# Fitting an antibody to a charged helical surface of RimO

How does an antibody grip a surface where acidic and basic side chains crowd around a few hydrophobic ones? Covering a charge strips away its water, a cost that a salt bridge or hydrogen bond must repay. That is the problem at this site on the MTTase N-terminal domain of RimO, the ribosomal protein uS12 methylthiotransferase of Campylobacter jejuni.

Target sequence: SKLYLMSLGCNKNLVDSEIMLGHLSAYELCDEPSKADVLIVNTCGFIDSAKKESINAILDLHEQRKKDSLLVVTGCLMQRYREELMKELPEVDLFTGVGDYERIDEMILKKTN

Starting antibody Fv: VH: QVQLQESGPGLVKPSETLSLTCTVSGFSLSRLYIHWVRQAPGKGLEWLGVIDTDGDTGYNTPFTSRLTISVDTSKNQFSLKLSSVTAADTAVYYCARLQSSRLDHWGQGTLVTVSS VL: EIVLTQSPDFQSVTPKEKVTITCRASQSVFIRLHWYQQKPDQSPKLLIKHVDTLESGIPSRFSGSGSGTDFTLTINSLEAEDAATYYCQQGIGSTATFGQGTKLEIK

The predicted pose of the binder on its target:
């Protein structure tokens, strides 16, 4: 299975992305969203402009991804805007928070099976 | 750059089928969403429907019985057929590429006149 | 089904004035609201995406605002070249519903 990871914003998100990748070692990383079986967007939402950039990136990925792929949104945006995003972005298959990084693999597996 | 160009006959007789082709170039994406939008003279924009490169379609409700949108991915060509046309179908027809819920690239449009 | 209602339908404006065009959606469209400019005999051109973000190459005198159901396009210090028809568009569920349009004319 192929994994596409987009890390938005700051150095903290890069560190968090590396932690998630450590739990997803069974996946082959890919650089094309259209070829991925799982897509993860590690969002930044510290200010309103970062919120809009994150949402725009999510929508762009949804349009490019395979119809049977899994779109996962995580990161700082979920800490502040979780309820709004879950209501307004039905395109997303799985929303996770910063506390979920250590078990991200099992959350993805549960969603795909 | 993505470029779109509509083509087809400019005159169609009433009750016949209007057929148009949108040719897309500028291959940077494996998936495209192409929308068809028309504009009757002096009127506003009217959305007709959408198709993606997998052939999945969506049609505006008034057109579901008359409209067929299709794709030939080997030629990057997207086609529209509108059956049983009347003078009310006279319009400029556009194809446009969707990205993140918005239509960011449009063809130049082609006028189709329905007249006896 | 989502209906977009623009106001006004038509406005005659003087150069250098501030112009405001509104778009009201019949239900929430979140941030999936976009604005287009169409000059006579031309294709529509995307001006503003996702409520308030200017498309590349669009002059800074254009701005957008709003949320949920009520949205506004503003042109600060109108220029003669801005005479055109403006449309809002919503993109919920991979559809592209348009408002009825607002025509701006100079003087």
């Amino acid at each position: 299975s192929k994994l596409y990871l987009m890390s938005l914003g700051c150095n903290k998100n890069l560190v968090d992305s590396e932690i998630m990748l450590g739990h997803l070692s069974a996946y082959e990383l890919c650089d094309e969203p259209s070829k991925a079986d799982v897509l993860i967007v590690n969002t930044c939402g510290f200010i309103d402009s970062a919120k809009k950039e994150s949402i725009n990136a999510i929508l762009d990925l949804h349009e490019q991804r395979k119809k049977d792929s899994l779109l996962v949104v995580t990161g700082c945006l979920m800490q502040r805007y979780r309820e709004e995003l879950m209501k307004e972005l039905p395109e997303v298959d799985l929303f996770t928070g910063v506390g979920d990084y250590e078990r991200i693999d099992e959350m993805i597996l549960k969603k795909t099976n | 750059q993505v470029q779109l160009q509509e083509s087809g006959p400019g005159l169609v007789k009433p009750s016949e089928t209007l057929s148009l082709t949108c040719t897309v170039s500028g291959f940077s994406l494996s998936r495209l969403y192409i929308h068809w939008v028309r504009q009757a003279p002096g009127k506003g924009l009217e959305w007709l429907g959408v198709i993606d490169t997998d052939g999945d379609t969506g049609y505006n409700t008034p057109f579901t019985s008359r409209l067929t949108i299709s794709v030939d991915t080997s030629k990057n060509q997207f086609s529209l057929k509108l059956s049983s046309v009347t003078a009310a179908d006279t319009a400029v027809y556009y194809c446009a590429r969707l990205q993140s819920s918005r239509l960011d690239h449009w063809g130049q449009g082609t006028l189709v006149t329905v007249s006896s | 089904e989502i209906v977009l209602t623009q106001s006004p339908d038509f406005q005659s404006v003087t150069p250098k004035e501030k112009v405001t065009i509104t778009c009201r959606a019949s239900q929430s469209v979140f941030i999936r609201l976009h604005w287009y400019q169409q000059k006579p005999d031309q294709s529509p051109k995307l001006l503003i995406k996702h409520v308030d973000t200017l498309e590349s190459g669009i002059p800074s005198r254009f701005s957008g605002s709003g949320s949920g159901t009520d949205f506004t396009l503003t042109i600060n210090s109108l220029e003669a070249e801005d005479a055109a028809t403006y449309y809002c568009q919503q993109g919920i569920g991979s559809t592209a519903t348009f408002g009825q349009g607002t025509k701006l004319e100079i003087k």

All structures and binding effects here are computed predictions, and experiments might show something different. Numbering runs sequentially along each chain, without an antibody numbering scheme. Antibody residues are always marked heavy or light, and all others belong to the target.

## Heavy L29D and light G91K

Heavy L29 rests against target Q64, while light G91 has no steady contact. What happens when both become charged?

Predicted affinity increases greatly, and this variant becomes the current lead. Light K91 forms a salt bridge with E63, heavy D29 lets go of Q64, and light I31 gains packing against L59. Pairing with an acid plausibly helps, but either mutation could be responsible.

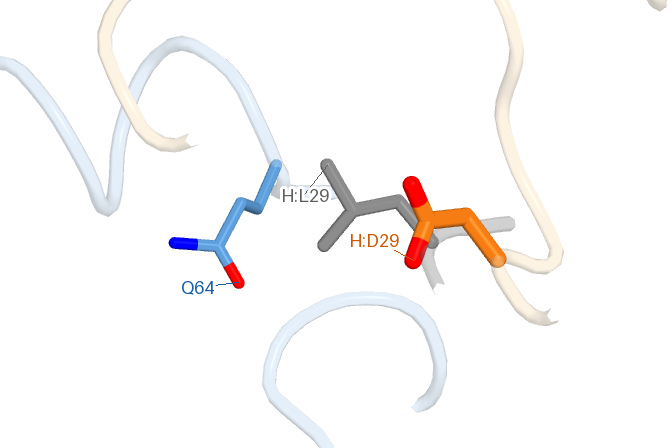
Heavy L29D beside target Q64, with the old side chain gray, the new one orange and the target blue. Each close-up shows one of several predicted models, with close polar atoms joined by dashes; the discussion ignores those that don't recur across predictions.

## Heavy R31N and light K91Y

Heavy R31 lies against K67 despite their shared positive charge, and light K91 pairs with E63. Would neutral side chains serve better?

The variant is expected to be a much weaker binder, and it cannot be placed reliably on the target. Giving up the salt bridge and arginine packing may outweigh any relief from repulsion.

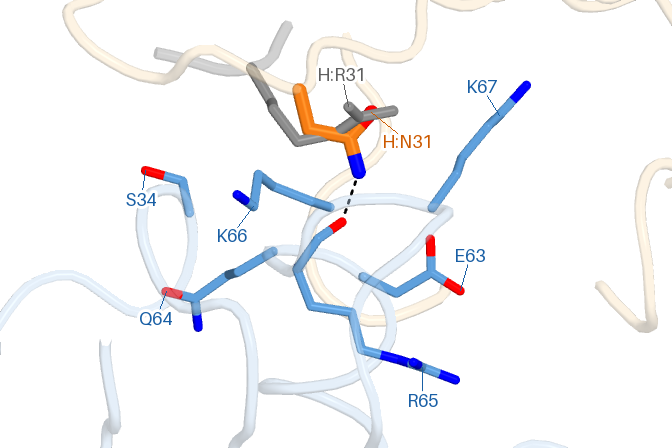
Heavy R31N near target Q64, R65, K66 and K67.

## Heavy D29L and light T95P

Neither heavy D29 nor light T95 touches the target steadily. Does it matter if the first returns to leucine and the second becomes proline?

The pair is predicted to impair binding severely, leaving no dependable binding geometry. Direct contacts do not explain this, though altered loop shapes might.

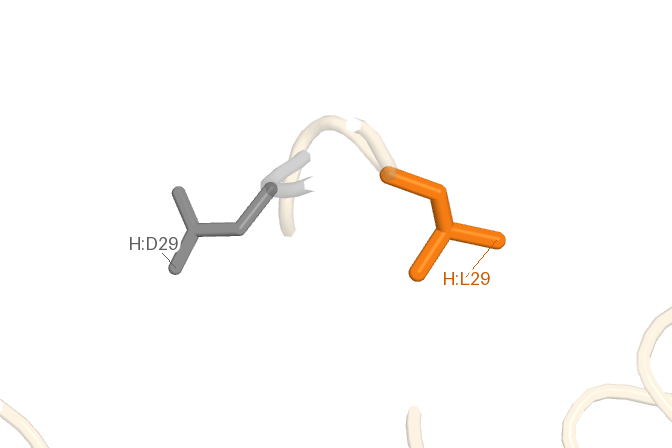
Heavy D29L, with no target residue near enough to draw.

## Heavy Q99K and light I31Y

Heavy Q99 leans on E63, and light I31 on I55 and L59. What do a lysine and a bulky tyrosine offer here?

The modelled interaction gets weaker. Heavy K99 finds no lasting partner, light Y31 meets K52 and I55 but leaves L59, and light H50 loses its hydrogen bond to N56. The ring may fit this hydrophobic patch less well than isoleucine.

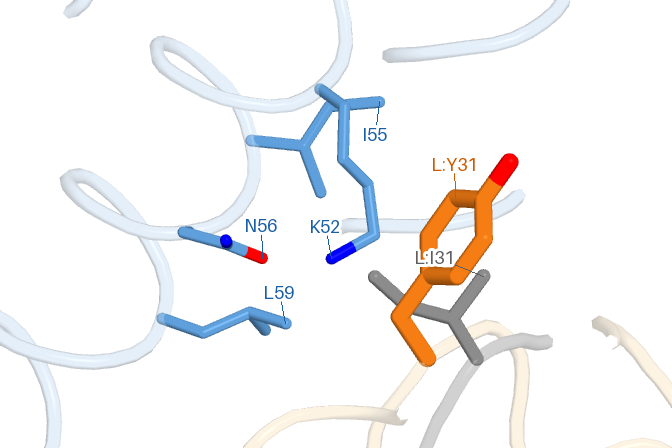
Light I31Y among target K52, I55, N56 and L59.

## Heavy R31D and heavy D54K

Heavy R31 sits against K67, which heavy D54 only grazes. What if both charges are reversed?

Predicted affinity decreases sharply. Heavy D31 hydrogen-bonds to the K67 backbone, and heavy K54 stays peripheral. Elsewhere, light K49 gains a salt bridge with D60 while light H50 loses its bond to N56, suggesting an unfavorable shift across the interface.

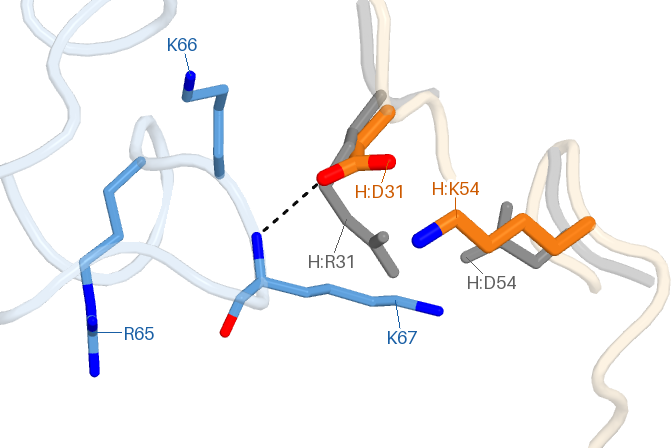
Heavy R31D and heavy D54K near target R65, K66 and K67, with the old binder overlaid on the new pose.

## Heavy S100T and light G93L

Heavy S100 bonds to E63 through its own backbone, and light G93 has no regular partner. Is there room for more carbon at both?

The modelled interaction gets stronger, and both mutations join the current lead. Heavy T100 keeps the backbone bond and adds a hydrogen bond to D60. Light L93 settles against H62 and E63, and heavy Y33 regains packing on E63. Threonine's branch may orient its hydroxyl while leucine fills unused space, though their contributions cannot be separated.

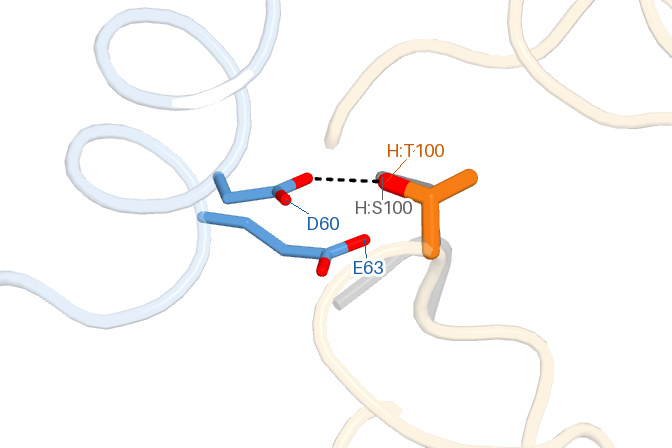
Heavy S100T beside target D60 and E63.

## Heavy L98N and light R32H

Heavy L98 brushes E63. Light R32 lies on L59, hydrogen-bonds to the E88 backbone and forms a salt bridge with E91. Can asparagine and histidine stand in?

These mutations are expected to hurt badly, and no reliable complex emerges. Histidine, shorter and mostly neutral, probably cannot reproduce arginine's reach and charge.

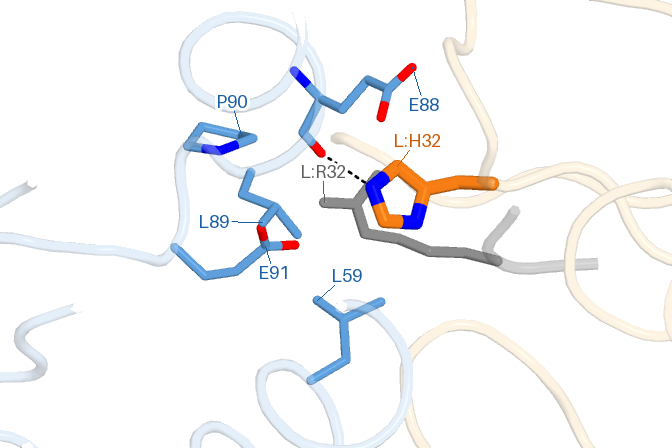
Light R32H near target L59, E88 and E91.

## Heavy R31Y and light F30Q

Heavy R31 holds its charge near K67, while light F30 covers I55, E88 and L89. What comes of adding a ring at the first and removing one at the second?

A much weaker binder is expected. Heavy Y31 lies along R65, K66 and K67 and bonds to the K67 backbone, but light Q30 keeps only E88. Uncovering hydrophobic I55 and L89 may cost more than tyrosine recovers.

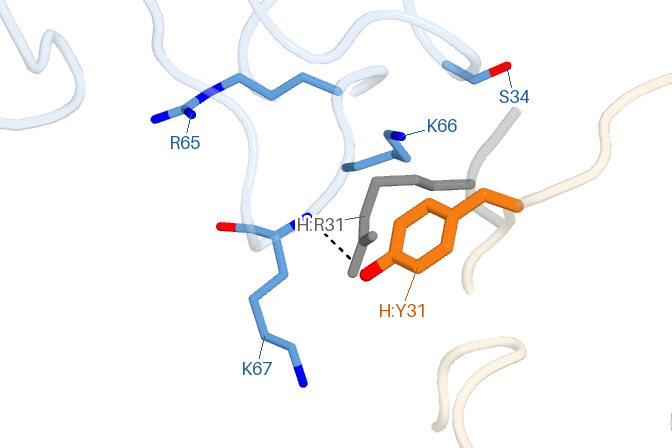
Heavy R31Y near target R65, K66 and K67, with the old binder overlaid on the new pose.

## Heavy L98E and light R32Y

Heavy L98 skims E63, and light R32 engages L59, E88 and E91. How do glutamate and tyrosine fare in their places?

Predicted affinity decreases steeply, and the antibody's placement becomes uncertain. Tyrosine cannot form the E91 salt bridge, and the new acid may repel E63.

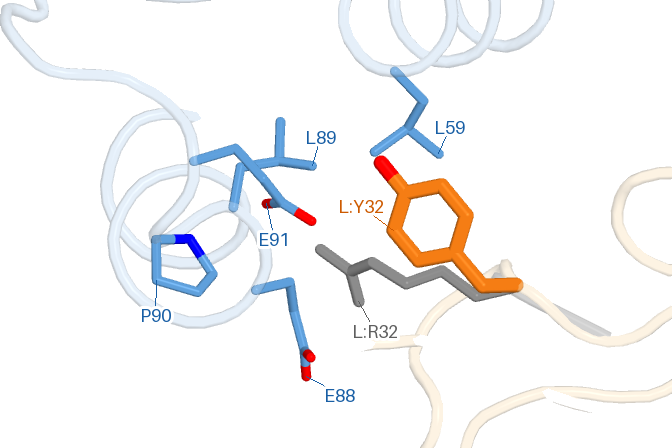
Light R32Y near target L59, E88 and E91, with the variant overlaid on the earlier pose.

## Heavy D56E and light S28H

Heavy D56 forms a salt bridge with K67, and light S28 hardly reaches E88. What follows from enlarging both?

The modelled interaction gets much weaker. Heavy E56 keeps the bridge and adds packing, while light H28 makes no steady contact. Target D60 loses its hydrogen bond to heavy T100 and pairs with heavy R102. That rearrangement may be costly, but the contacts do not clearly explain so large a loss.

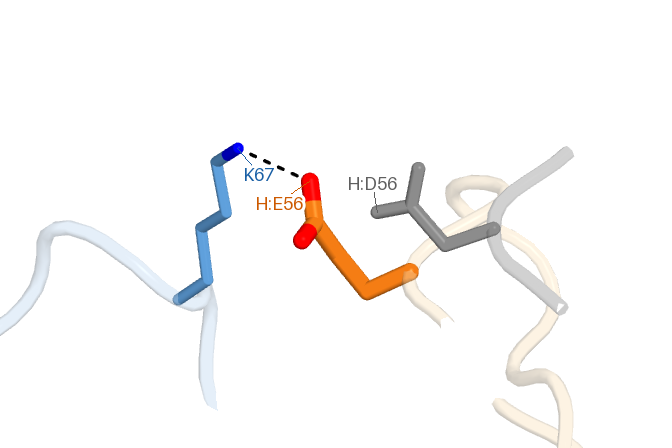
Heavy D56E beside target K67.

## Heavy D52F and heavy S101G

Heavy D52 pairs with K67. Heavy S101 nestles against D60 and Q64 and bonds to E63 through both backbone and side chain. Could phenylalanine and glycine do these jobs?

The change is predicted to impair binding greatly. Heavy F52 has no stable contact, and heavy G101 only grazes D60 and Q64. Lost polar bonds and a looser CDR-H3 loop are plausible causes.

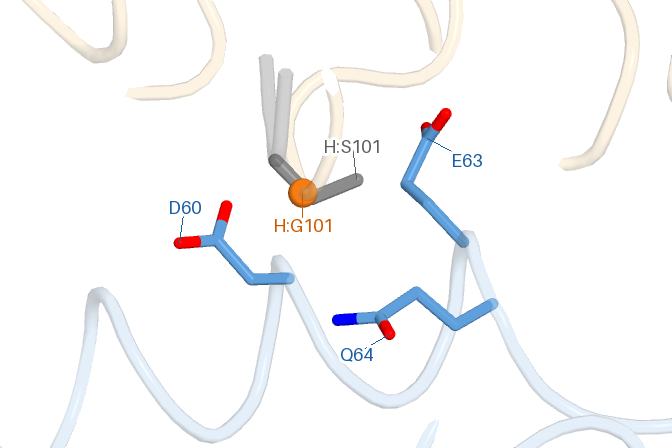
Heavy S101G near target D60, E63 and Q64.

## Heavy Q99R and heavy T100S

Heavy Q99 rests on E63, and heavy T100 bonds to D60 and E63. Does an arginine next to a serine suit these acids?

This variant is expected to be a far weaker binder, with no trustworthy placement. Both lysine and arginine at heavy position 99 now appear in setbacks, hinting that opposite charge is insufficient without the geometry to pair it.

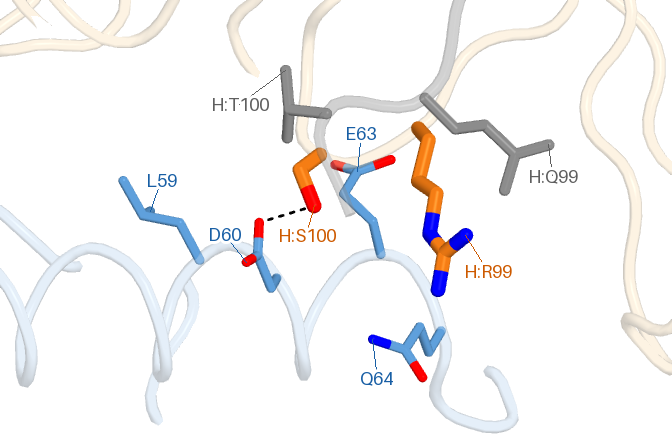
Heavy Q99R and heavy T100S near target L59, D60, E63 and Q64.

## Heavy D29L and heavy T100S

Heavy D29 has no steady partner, whereas heavy T100 holds D60 and E63. What if both revert to their starting residues?

Predicted affinity decreases greatly, and no convincing complex forms. At least one of the adopted residues apparently matters, perhaps threonine through its D60 bond or aspartate through loop shape.

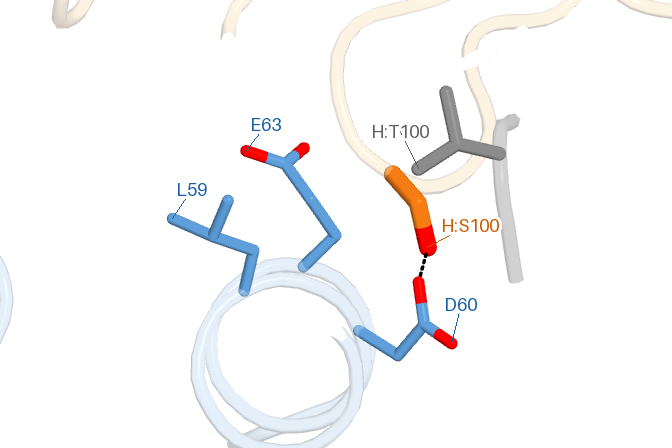
Heavy T100S near target L59, D60 and E63.

## Heavy Y33T and heavy D56E

Heavy Y33 lies against E63, and heavy D56 pairs with K67. How does shrinking one and lengthening the other play out?

The pair is expected to hurt. Heavy E56 keeps its salt bridge and presses against K67, but heavy T33 and light L93 both lose their packing on E63. Reduced cover there may contribute, as may the longer acid, which also appears in an earlier setback.

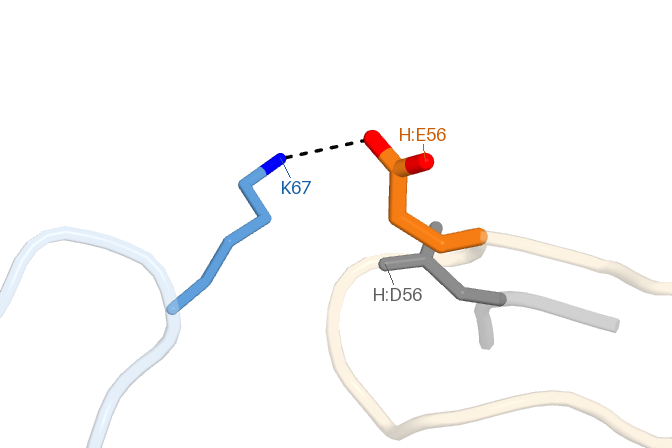
Heavy D56E next to target K67.

## Heavy D54I and light S28D

Heavy D54 and light S28 lie at the margins, just reaching K67 and E88 respectively. Can one lose an acid while the other gains one?

The modelled interaction gets far weaker, and its geometry is unresolved. Removing negative charge near a lysine and adding it near a glutamate could both be unfavorable, even without close contact.

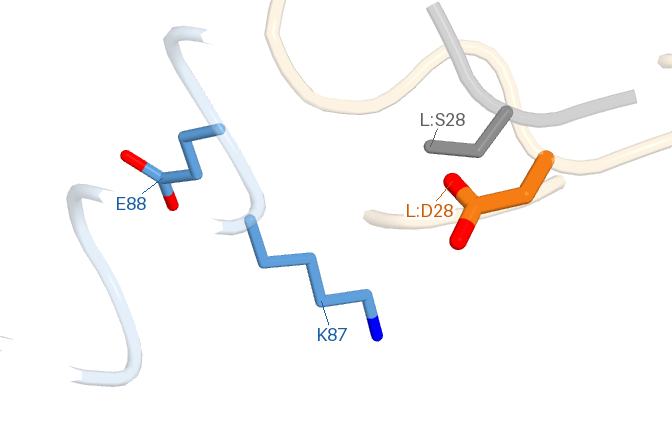
Light S28D near target K87 and E88.

## Heavy D52A and light R32Y

Heavy D52 bridges to K67, and light R32 to E91 while also touching L59 and E88. What do neutral alanine and tyrosine achieve?

Together they are predicted to impair binding severely, leaving no credible arrangement. The likely cost is the removal of charge pairs from both chains at once.

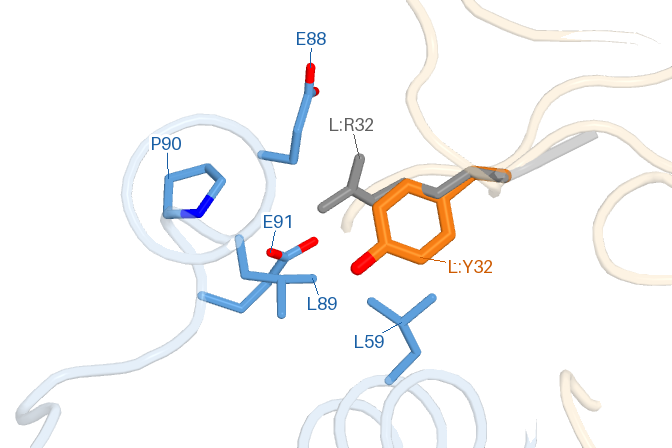
Light R32Y by target L59, E88 and E91, with the variant superimposed on the earlier pose.

## Heavy Y33F and heavy D54E

Heavy Y33 contacts E63, and heavy D54 skirts K67. What difference does dropping a hydroxyl and extending an acid make?

Predicted affinity is about unchanged, so the current lead stays. Heavy F33 and heavy E54 only brush E63 and K67. Heavy D52 loses its salt bridge, but the charge of heavy R31 no longer crowds K67, and these effects may offset each other.

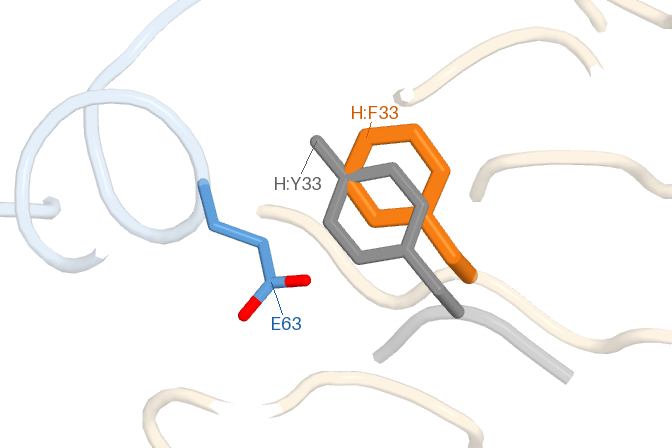
Heavy Y33F beside target E63.

## Light F30R and light R32G

Light F30 covers I55, E88 and L89, and light R32 engages L59, E88 and E91. Can arginine move to the first position, leaving glycine behind?

A far weaker binder is expected, with no dependable fit to the target. The relocated arginine probably replaces neither the ring's hydrophobic packing nor the original salt bridge.

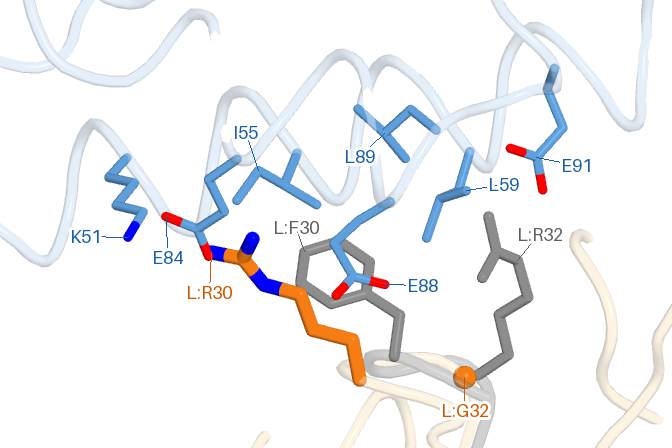
Light F30R and light R32G near target I55, L59, E88, L89 and E91, with the variant overlaid on the earlier pose.

## The final design and what the target wants

The best design carries heavy L29D, heavy S100T, light G91K and light G93L. It is expected to be a much stronger binder than the start, and its interface is modelled with confidence.

Final sequence: VH: QVQLQESGPGLVKPSETLSLTCTVSGFSDSRLYIHWVRQAPGKGLEWLGVIDTDGDTGYNTPFTSRLTISVDTSKNQFSLKLSSVTAADTAVYYCARLQTSRLDHWGQGTLVTVSS VL: EIVLTQSPDFQSVTPKEKVTITCRASQSVFIRLHWYQQKPDQSPKLLIKHVDTLESGIPSRFSGSGSGTDFTLTINSLEAEDAATYYCQQKILSTATFGQGTKLEIK

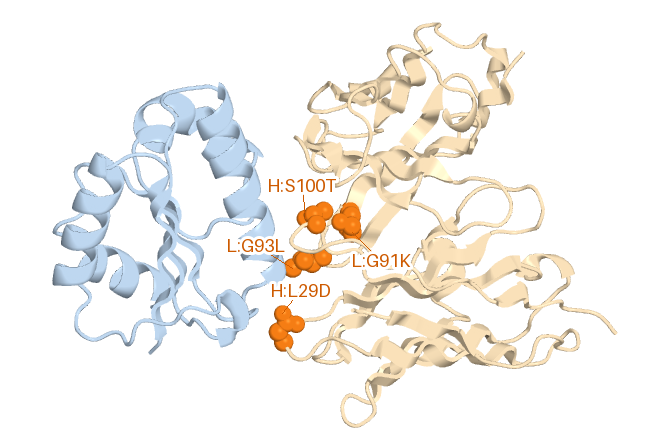
The whole final complex, with the target pale blue, the binder pale orange and side chains that differ from the start as orange spheres.

Because mutations come in pairs, preferences at single positions remain inferences. Around target D60 and E63, the predictions favor small hydrogen-bonding residues, heavy T100 and heavy S101, flanked by neutral heavy Q99, an aromatic ring at heavy position 33 and hydrophobic light L93. Over I55, L59 and L89 they favor nonpolar light F30 and light I31, with the long, positive light R32 reaching E88 and E91. Light H50 bonds to N56, and light D52 pairs with K52. The short acids heavy D52 and heavy D56 suit K67, although the heavy D52 bridge can lapse without a net predicted cost.

The predictions also favor keeping heavy D29, light K91 and heavy R31, for reasons the final contacts do not make clear. They argue against replacing light R32, making light F30 polar, putting positive charge at heavy position 99, lengthening heavy D56, or assuming that a residue with little target contact is free to change.